Mutational analysis of a nanobody designed against a BrnT family toxin

Target, a bacterial BrnT family toxin: MTVKKLIWDGWNIEHIARHNVTKDEVEELCTYQPIVEKGYGGRIRLIGPTNSGRMLGIVLAPKSDKIYYVVTARPASRKERKAYEQKNTKI

Starting nanobody (VHH), numbered sequentially along the chain: DVQLVESGGGLVQPGGSLRLSCAYSGSIYRIYRMDWYRQAPGKERELVAGISYSILTGADSTNYADSVKGRFTISRDSAKNTVYLQMNSLKPEDTAVYYCNAKGVSRGTVYRYWGQGTQVTVSS

Predicted starting complex, target first:
Amino acid sequence: MTVKKLIWDGWNIEHIARHNVTKDEVEELCTYQPIVEKGYGGRIRLIGPTNSGRMLGIVLAPKSDKIYYVVTARPASRKERKAYEQKNTKI
Amino acid sequence: DVQLVESGGGLVQPGGSLRLSCAYSGSIYRIYRMDWYRQAPGKERELVAGISYSILTGADSTNYADSVKGRFTISRDSAKNTVYLQMNSLKPEDTAVYYCNAKGVSRGTVYRYWGQGTQVTVSS
């Protein structure tokens, strides 16, 4: 699955900042082999590490083909970290 | 855990080429990034090149130290559990021990793994 572009605005940048997450961390995560889980209503979740090794869970809403709005981003839950680890993926 | 074995080092003349390999095993851990580092005598270990996968492009994401950009290429073959460093147009200043480094996740924690290194010597 490919995410061509993430959509950012002042609202979602400030929203994720409340969880101590930056736009740059979310963008980094996309380049560090995250797992993708499909959600209800076309939403998807990204789970993975940032450059510093911080594990995040990201919720995306579709906007158009391969273009997604960042709904929220926060430190990964225990369940999300387990899901990431159980994926048998290697570089 | 994860074991990394570097190979392909050796002695080469300036302007020559070498291809380093990093074979990894222990596939029970999710590896999400592989890097090459190098350490010259009396100097600190430095990042040379790194590779991971980007969902933004659907392809590998690579980065390089400025000193090697355009001369070195990192690549991977997941079927062989191997990452490569193609080194072209080698210079005496590329002389160093080259180390493979892997970042993986185990039990929700990020771990780093290092190989033992392979010597590259560029000399007339």
């Amino acid at each position: 699955m490919t995410v061509k572009k993430l959509i950012w605005d002042g609202w979602n940048i400030e929203h994720i900042a409340r969880h101590n997450v930056t736009k740059d961390e979310v963008e980094e995560l996309c380049t560090y082999q995250p797992i993708v889980e499909k959600g209800y209503g076309g939403r998807i979740r990204l789970i993975g590490p940032t450059n510093s090794g911080r594990m995040l869970g990201i919720v995306l809403a579709p906007k158009s083909d391969k273009i997604y709005y960042v709904v929220t981003a926060r430190p990964a839950s225990r369940k999300e970290r387990k899901a990431y680890e159980q994926k048998n993926t290697k570089i | 855990d994860v074991q990394l074995v570097e190979s392909g080092g050796g002695l080469v003349q300036p302007g020559g080429s070498l291809r380093l390999s990093c074979a990894y095993s222990g596939s029970i851990y999710r590896i999400y990034r592989m890097d090459w580092y190098r350490q010259a005598p009396g100097k600190e270990r430095e990042l040379v090149a790194g590779i991971s996968y980007s969902i933004l492009t659907g392809a590998d994401s690579t980065n390089y130290a400025d000193s090697v950009k355009g001369r070195f290429t990192i690549s991977r073959d997941s079927a062989k559990n191997t990452v490569y460093l193609q080194m072209n147009s080698l210079k005496p200043e590329d002389t160093a021990v080259y180390y493979c480094n892997a970042k993986g996740v185990s039990r929700g924690t990020v771990y780093r793994y290092w190989g033992q290194g392979t010597q590259v010597t560029v000399s007339s």

All structures and binding changes described here are computational predictions, not experimental observations.

1. The binder with p.Tyr32Ser/p.Arg33Ile is predicted to be a far weaker hit than the starting design. In CDR1, binder Tyr32 originally rests against target Tyr32 and Pro49, and binder Arg33 also lies against that tyrosine. The variant cannot be placed reliably on the target. Shortening both side chains probably removes useful packing, but their effects cannot be separated here.

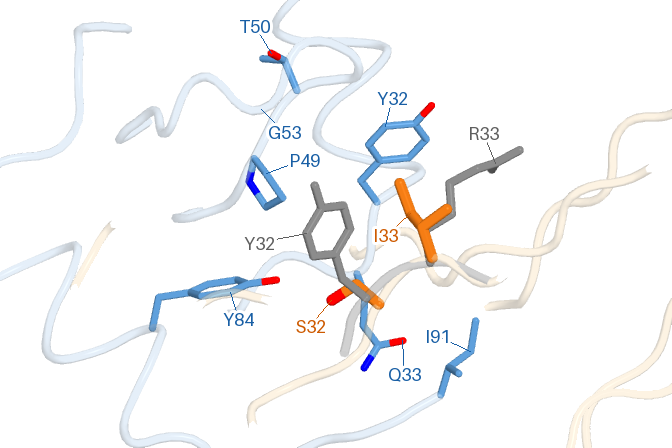
p.Tyr32Ser/p.Arg33Ile overlaid on the earlier pose near target Tyr32 and Pro49, with old side chains in gray, new ones in orange and target residues in blue. Only one of the repeated predictions is pictured each time, with dashes for its possible hydrogen bonds; the text follows the consensus of the predictions, so the two can differ.

2. With p.Val110Thr, predicted binding goes up. Binder Val110 in CDR3 contacts target Gly53. Threonine keeps this contact, adds a hydrogen bond to the Gly53 backbone and packs against target Met55. It likely suits this loop because it supplies a hydroxyl while preserving the branched shape of valine. The mutation is carried forward.

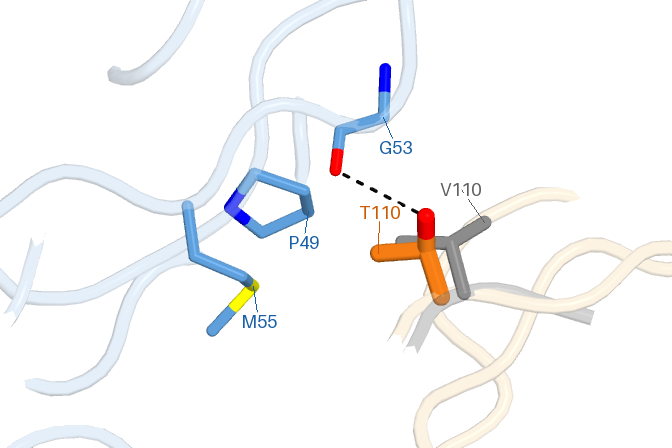
p.Val110Thr with target Pro49, Gly53 and Met55.

3. Applied to this binder, p.Tyr53Ala is predicted to be highly detrimental to binding. Binder Tyr53 in CDR2 pairs its backbone with that of target Gln33 and also packs against it. Alanine could in principle keep the hydrogen bond, yet no dependable pose emerges, suggesting that the ring helps hold this segment in place.

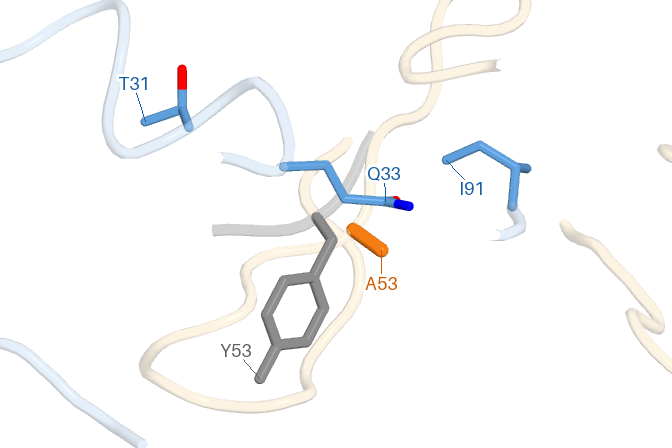
p.Tyr53Ala overlaid on the earlier pose near target Thr31, Gln33 and Ile91.

4. Against the best design so far, the p.Tyr53Pro variant loses heavily on predicted affinity. The contacts with target Gln33 again give way to an uncertain placement. Proline lacks an amide hydrogen and restricts the backbone, but the alanine result suggests that losing the tyrosine side chain is damaging enough.

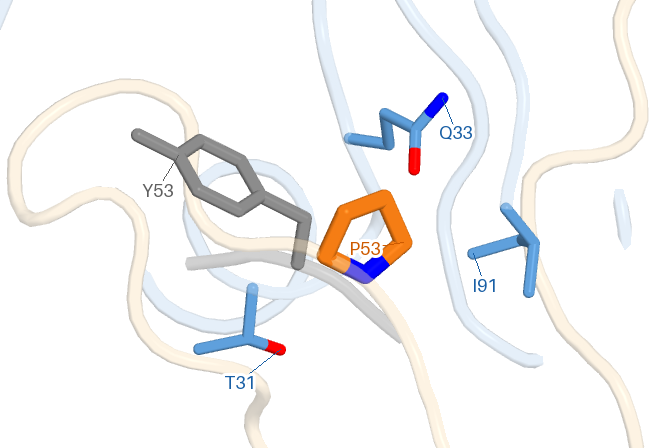
p.Tyr53Pro overlaid on the earlier pose near target Thr31, Gln33 and Ile91.

5. The binder with p.Arg33Phe is a far weaker predicted hit than the best design so far. Binder Arg33 lies against target Tyr32, whereas the phenylalanine variant has no well-defined binding mode. An aromatic ring might seem a good partner for tyrosine, but the reach, flexibility or charge of arginine appears to matter more.

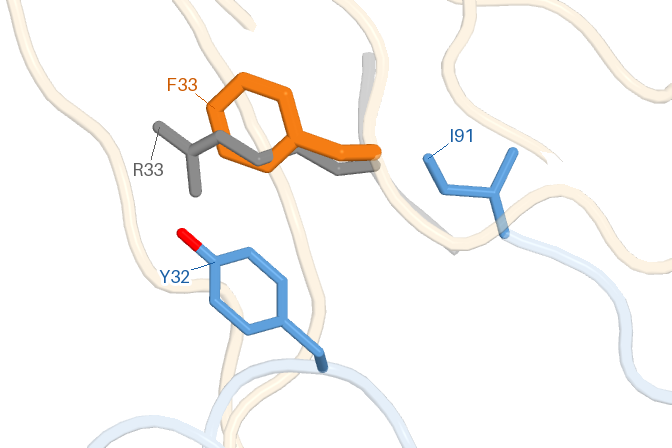
p.Arg33Phe with target Tyr32 and Ile91.

6. With p.Gly108Trp, modelled binding goes down. The backbone of binder Gly108 in CDR3 hydrogen-bonds to target Arg81 and Glu85, while tryptophan instead packs against target Arg78. Binder Arg107 gains a salt bridge with target Glu85 but approaches the like-charged target Lys82. Binder Ser52 gains contact with target Tyr32, and binder Val105 loses contact with target Glu85. The new interactions apparently fail to replace the close backbone approach that glycine allows.

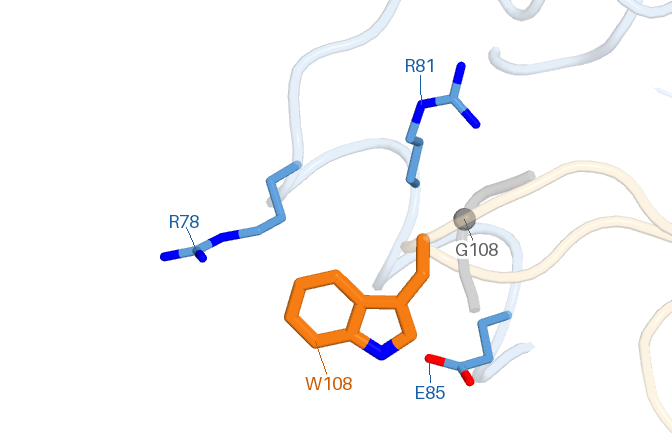
p.Gly108Trp with target Arg78, Arg81 and Glu85.

7. Applied to the best design so far, p.Ser106Arg is predicted to benefit binding. At this CDR3 position, serine and arginine alike only graze target Glu85, and binder Val105 loses its packing against that residue. The contacts do not explain the gain. The mutation is retained.

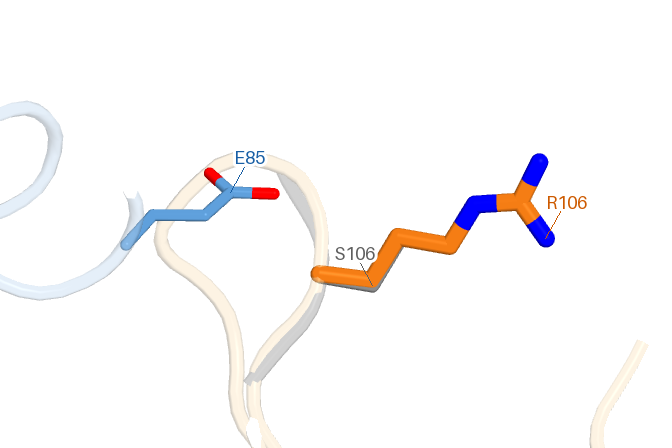
p.Ser106Arg with target Glu85.

8. Against the best design so far, the p.Lys103Arg variant wins on computed affinity. Binder Lys103 in CDR3 scarcely reaches target Asn51, whereas arginine hydrogen-bonds to both its backbone and its side chain. The broad guanidinium group probably bridges acceptors in this loop that the lysine amine cannot. The mutation is carried forward.

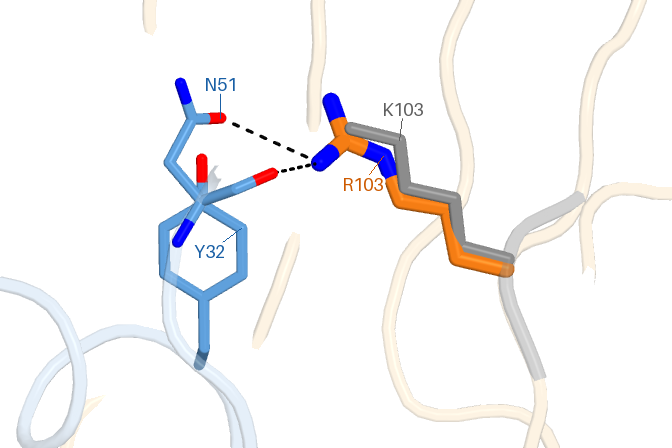
p.Lys103Arg with target Tyr32 and Asn51.

9. The binder with p.Tyr29Glu/p.Arg33Trp is predicted to be a weaker hit than the best design so far. In CDR1, binder Tyr29 brushes target Asn88, Thr89 and Lys90, while glutamate makes no persistent contact. The binder adopts a different pose, with residue 33 leaving target Tyr32 for target Trp8, Asp9 and Ile13. This fits a role for Arg33 in setting the orientation, although either mutation may contribute.

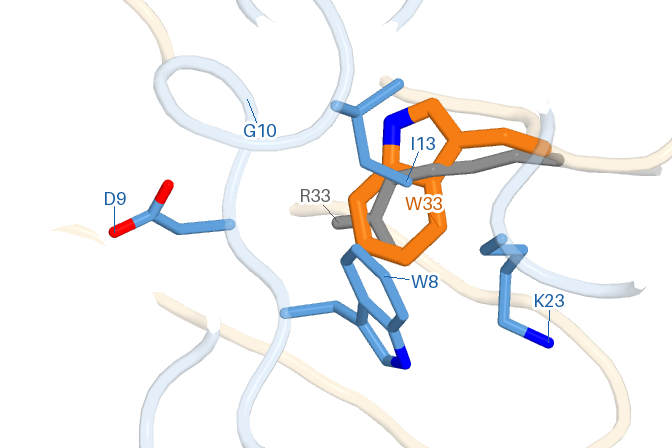
p.Arg33Trp near target Trp8, Asp9 and Ile13, with the earlier binder overlaid on the variant's pose.

10. With p.Arg107Gly, predicted binding stays about level. Binder residue 107 in CDR3 hydrogen-bonds to target Glu85 through its backbone in both designs, which may explain why its side chain is dispensable. Binder Ile31 gains packing against target Ile91 without evident benefit. The variant is not adopted.

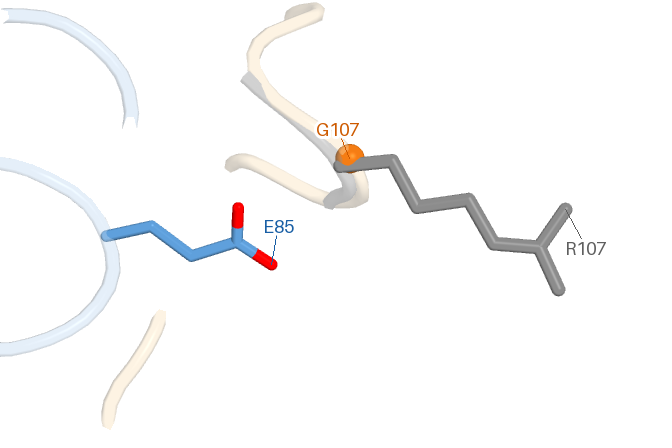
p.Arg107Gly with target Glu85.

11. Applied to the best design so far, p.Thr110Asn is predicted to be strongly detrimental to binding. Asparagine keeps the hydrogen bond and packing with target Gly53 but loses target Met55. Target Gln33 also loses its hydrogen bond to the backbone of binder Ile31 and its packing with binder Tyr32. Polarity alone thus seems insufficient, and the compact branched shape shared by threonine and valine probably matters.

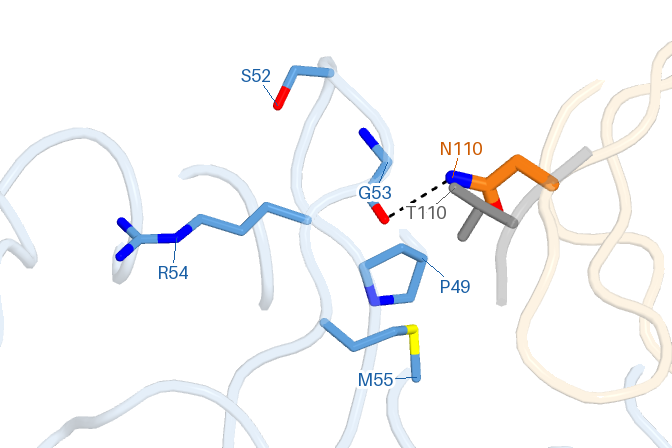
p.Thr110Asn with target Pro49, Gly53 and Met55.

12. Against the best design so far, the p.Tyr32Asn variant loses by a wide margin on predicted affinity. Binder Tyr32 nestles against target Tyr32, Gln33 and Pro49, and with asparagine no reliable complex is obtained. A short amide presumably cannot cover the tyrosine and proline rings as an aromatic side chain does.

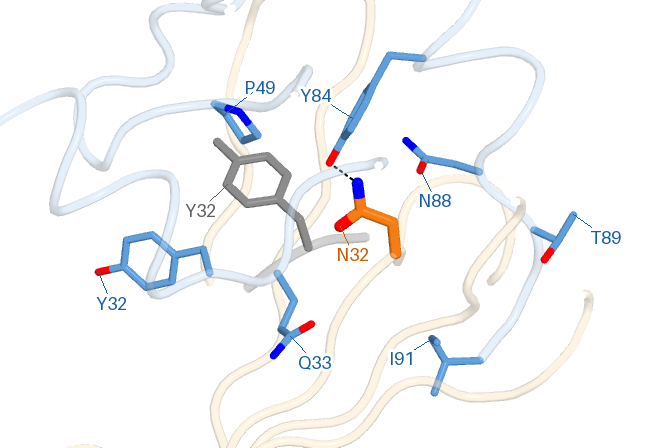
p.Tyr32Asn with target Tyr32, Gln33 and Pro49.

13. The binder with p.Tyr32Glu is modelled as a far weaker hit than the best design so far. The ring that meets target Tyr32, Gln33 and Pro49 is again removed, and the pose becomes uncertain. Glutamate is longer than asparagine, but it offers no aromatic face, and its charge is probably costly in this partly nonpolar patch.

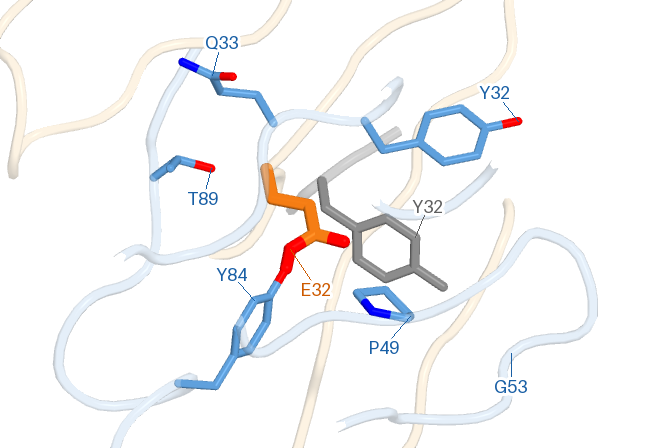
p.Tyr32Glu with target Tyr32, Gln33 and Pro49.

14. With p.Tyr32Arg/p.Gly108Leu, predicted binding drops sharply. The mutations replace both the binder ring that packs near target Pro49 and the glycine whose backbone bonds to target Glu85, leaving no trustworthy pose. Each position has already fared poorly when mutated alone, so either change could be responsible.

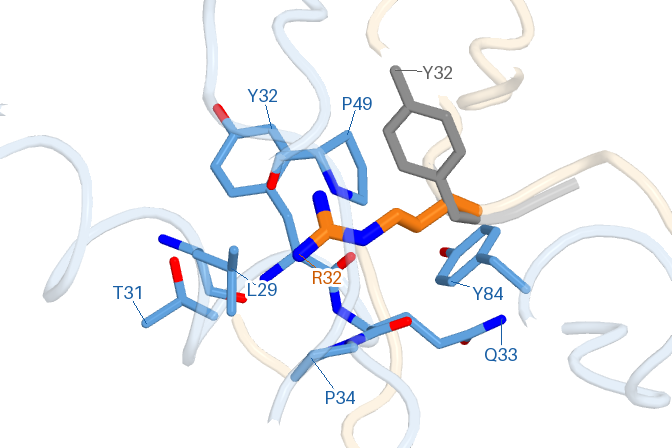
p.Tyr32Arg overlaid on the earlier pose near target Tyr32, Gln33 and Pro49.

15. Applied to the best design so far, p.Tyr29Ser/p.Arg107Gly is predicted to be beneficial for binding. Binder Tyr29 skims target Asn88, Thr89 and Lys90, whereas serine skims only Lys90. Binder Gly107 preserves the backbone hydrogen bond to target Glu85. Since p.Arg107Gly alone is neutral in variant 10, the gain likely comes from Ser29 or from the combination, though the contacts do not show why. Both mutations are carried forward.

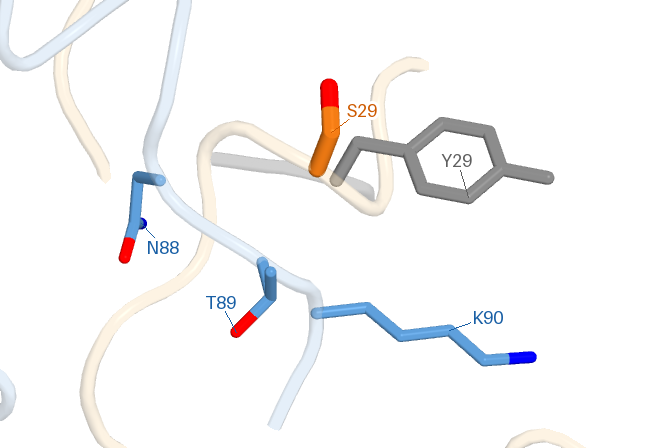
p.Tyr29Ser with target Asn88, Thr89 and Lys90.

16. Against the best design so far, the p.Gly107Trp variant roughly ties on predicted affinity. The backbone hydrogen bond to target Glu85 persists, as it does with arginine and glycine. Tolerance of such different residues suggests that this side chain contributes little to the interface. Glycine is kept.

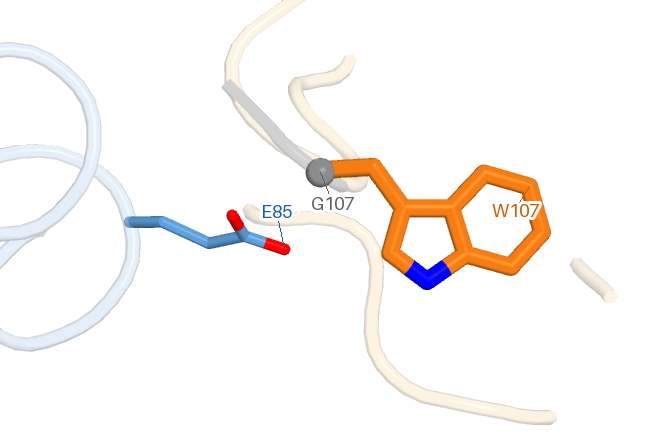
p.Gly107Trp with target Glu85.

17. The binder with p.Ile55Lys is expected to be a far weaker hit than the best design so far. Binder Ile55 in CDR2 makes backbone-to-backbone hydrogen bonds with target Val3 and Cys30 and packs among those residues, Pro34 and Leu46. The lysine variant finds no convincing placement, probably because this hydrophobic pocket offers nothing to compensate for a buried charge.

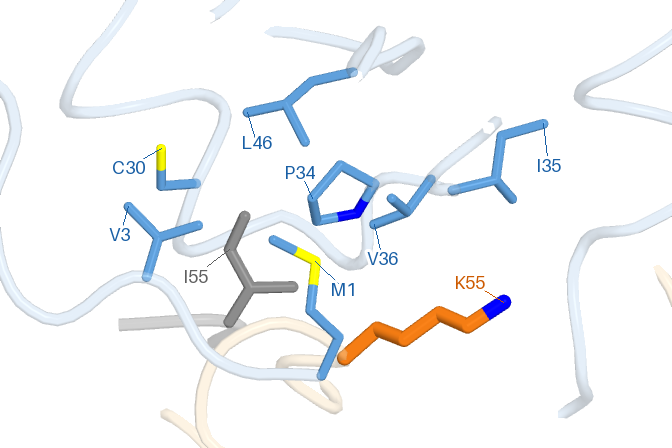
p.Ile55Lys overlaid on the earlier pose near target Val3, Cys30, Pro34 and Leu46.

18. With p.Arg30Tyr/p.Ser54Leu, computed binding falls steeply. Beforehand, binder Arg30 in CDR1 lies against target Glu85, and binder Ser54 in CDR2 against target Thr31. Afterwards the binding mode is unresolved. Losing a positive charge near the glutamate and crowding the threonine are both plausible causes, but neither mutation is tested alone.

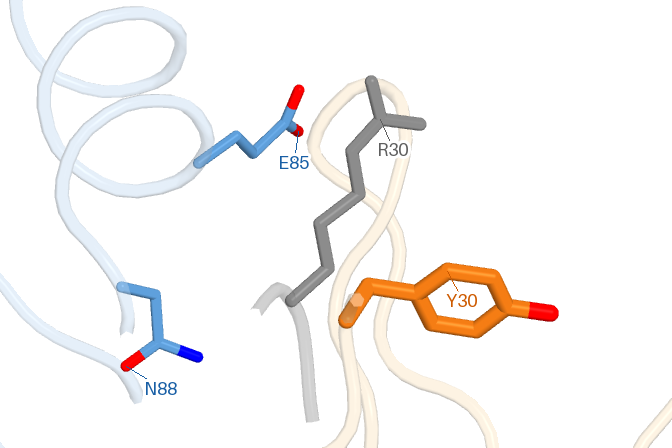
p.Arg30Tyr with target Glu85 and Asn88.

19. Applied to the best design so far, p.Ser54Ile/p.Gly107Tyr is predicted to be severely detrimental to binding. Binder Ser54 contacts target Thr31 and binder Gly107 bonds to target Glu85, but the variant cannot be positioned with confidence. Because position 107 accepts arginine and tryptophan, added bulk at position 54 is the likelier cause. That inference agrees with variant 18, though neither variant isolates it.

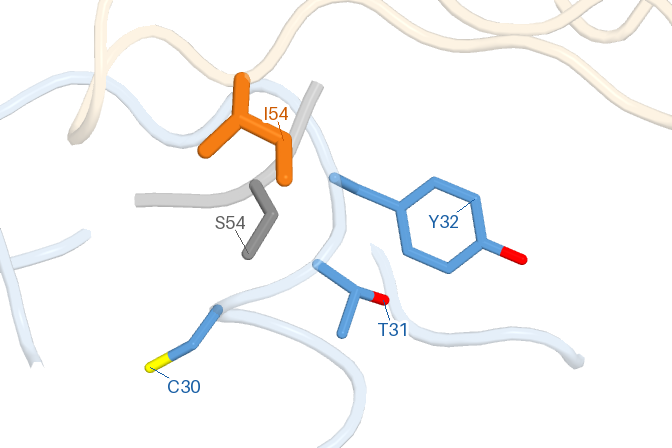
p.Ser54Ile with target Cys30, Thr31 and Tyr32.

The best design overall is variant 15, which carries p.Tyr29Ser/p.Lys103Arg/p.Ser106Arg/p.Arg107Gly/p.Val110Thr. It is predicted to bind far better than the starting design, and its interface is modelled with confidence.

Final sequence: DVQLVESGGGLVQPGGSLRLSCAYSGSISRIYRMDWYRQAPGKERELVAGISYSILTGADSTNYADSVKGRFTISRDSAKNTVYLQMNSLKPEDTAVYYCNARGVRGGTTYRYWGQGTQVTVSS

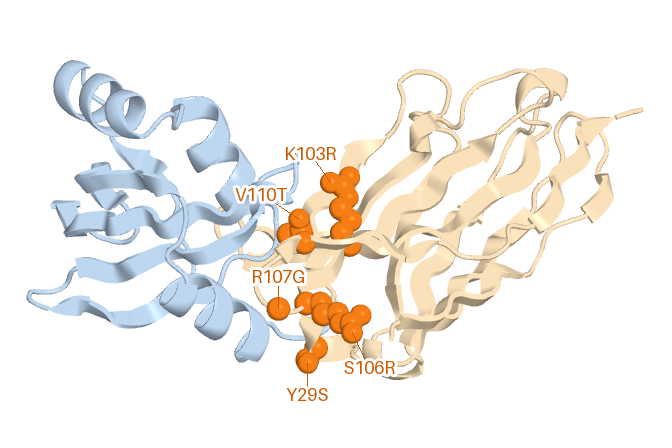
The whole final complex, with the target in pale blue, the binder in pale orange and side chains that differ from the start as orange spheres.

The predictions favor a binder that preserves its CDR1 and CDR2 anchors. These are a hydrophobic Ile55 in the pocket of target Val3, Cys30, Pro34 and Leu46, an aromatic Tyr53 along target Gln33, an aromatic Tyr32 against target Tyr32 and Pro49, and Arg33 beside that same target tyrosine. A small residue at binder position 54 is probably preferred. Binder Tyr24, Ile31, Met34, Arg76 and Ser78 also hold the target's terminal Ile91, although no variant tests them.

In CDR3, the predictions favor hydrogen-bonding side chains of the appropriate shape, namely Arg103 for target Asn51 and a branched Thr110 for target Gly53 and Met55. Binder Gly108 brings the backbone against the target helix at Arg81 and Glu85, while binder position 107 tolerates small and large residues. Binder Arg106 and Ser29, the latter tested only alongside Gly107, are favored without a clear structural reason. The changes to avoid, on these predictions, are a charge at binder position 55, loss of the ring at 32 or 53, an aromatic residue at 33, asparagine at 110, and bulk at 108 and probably at 54.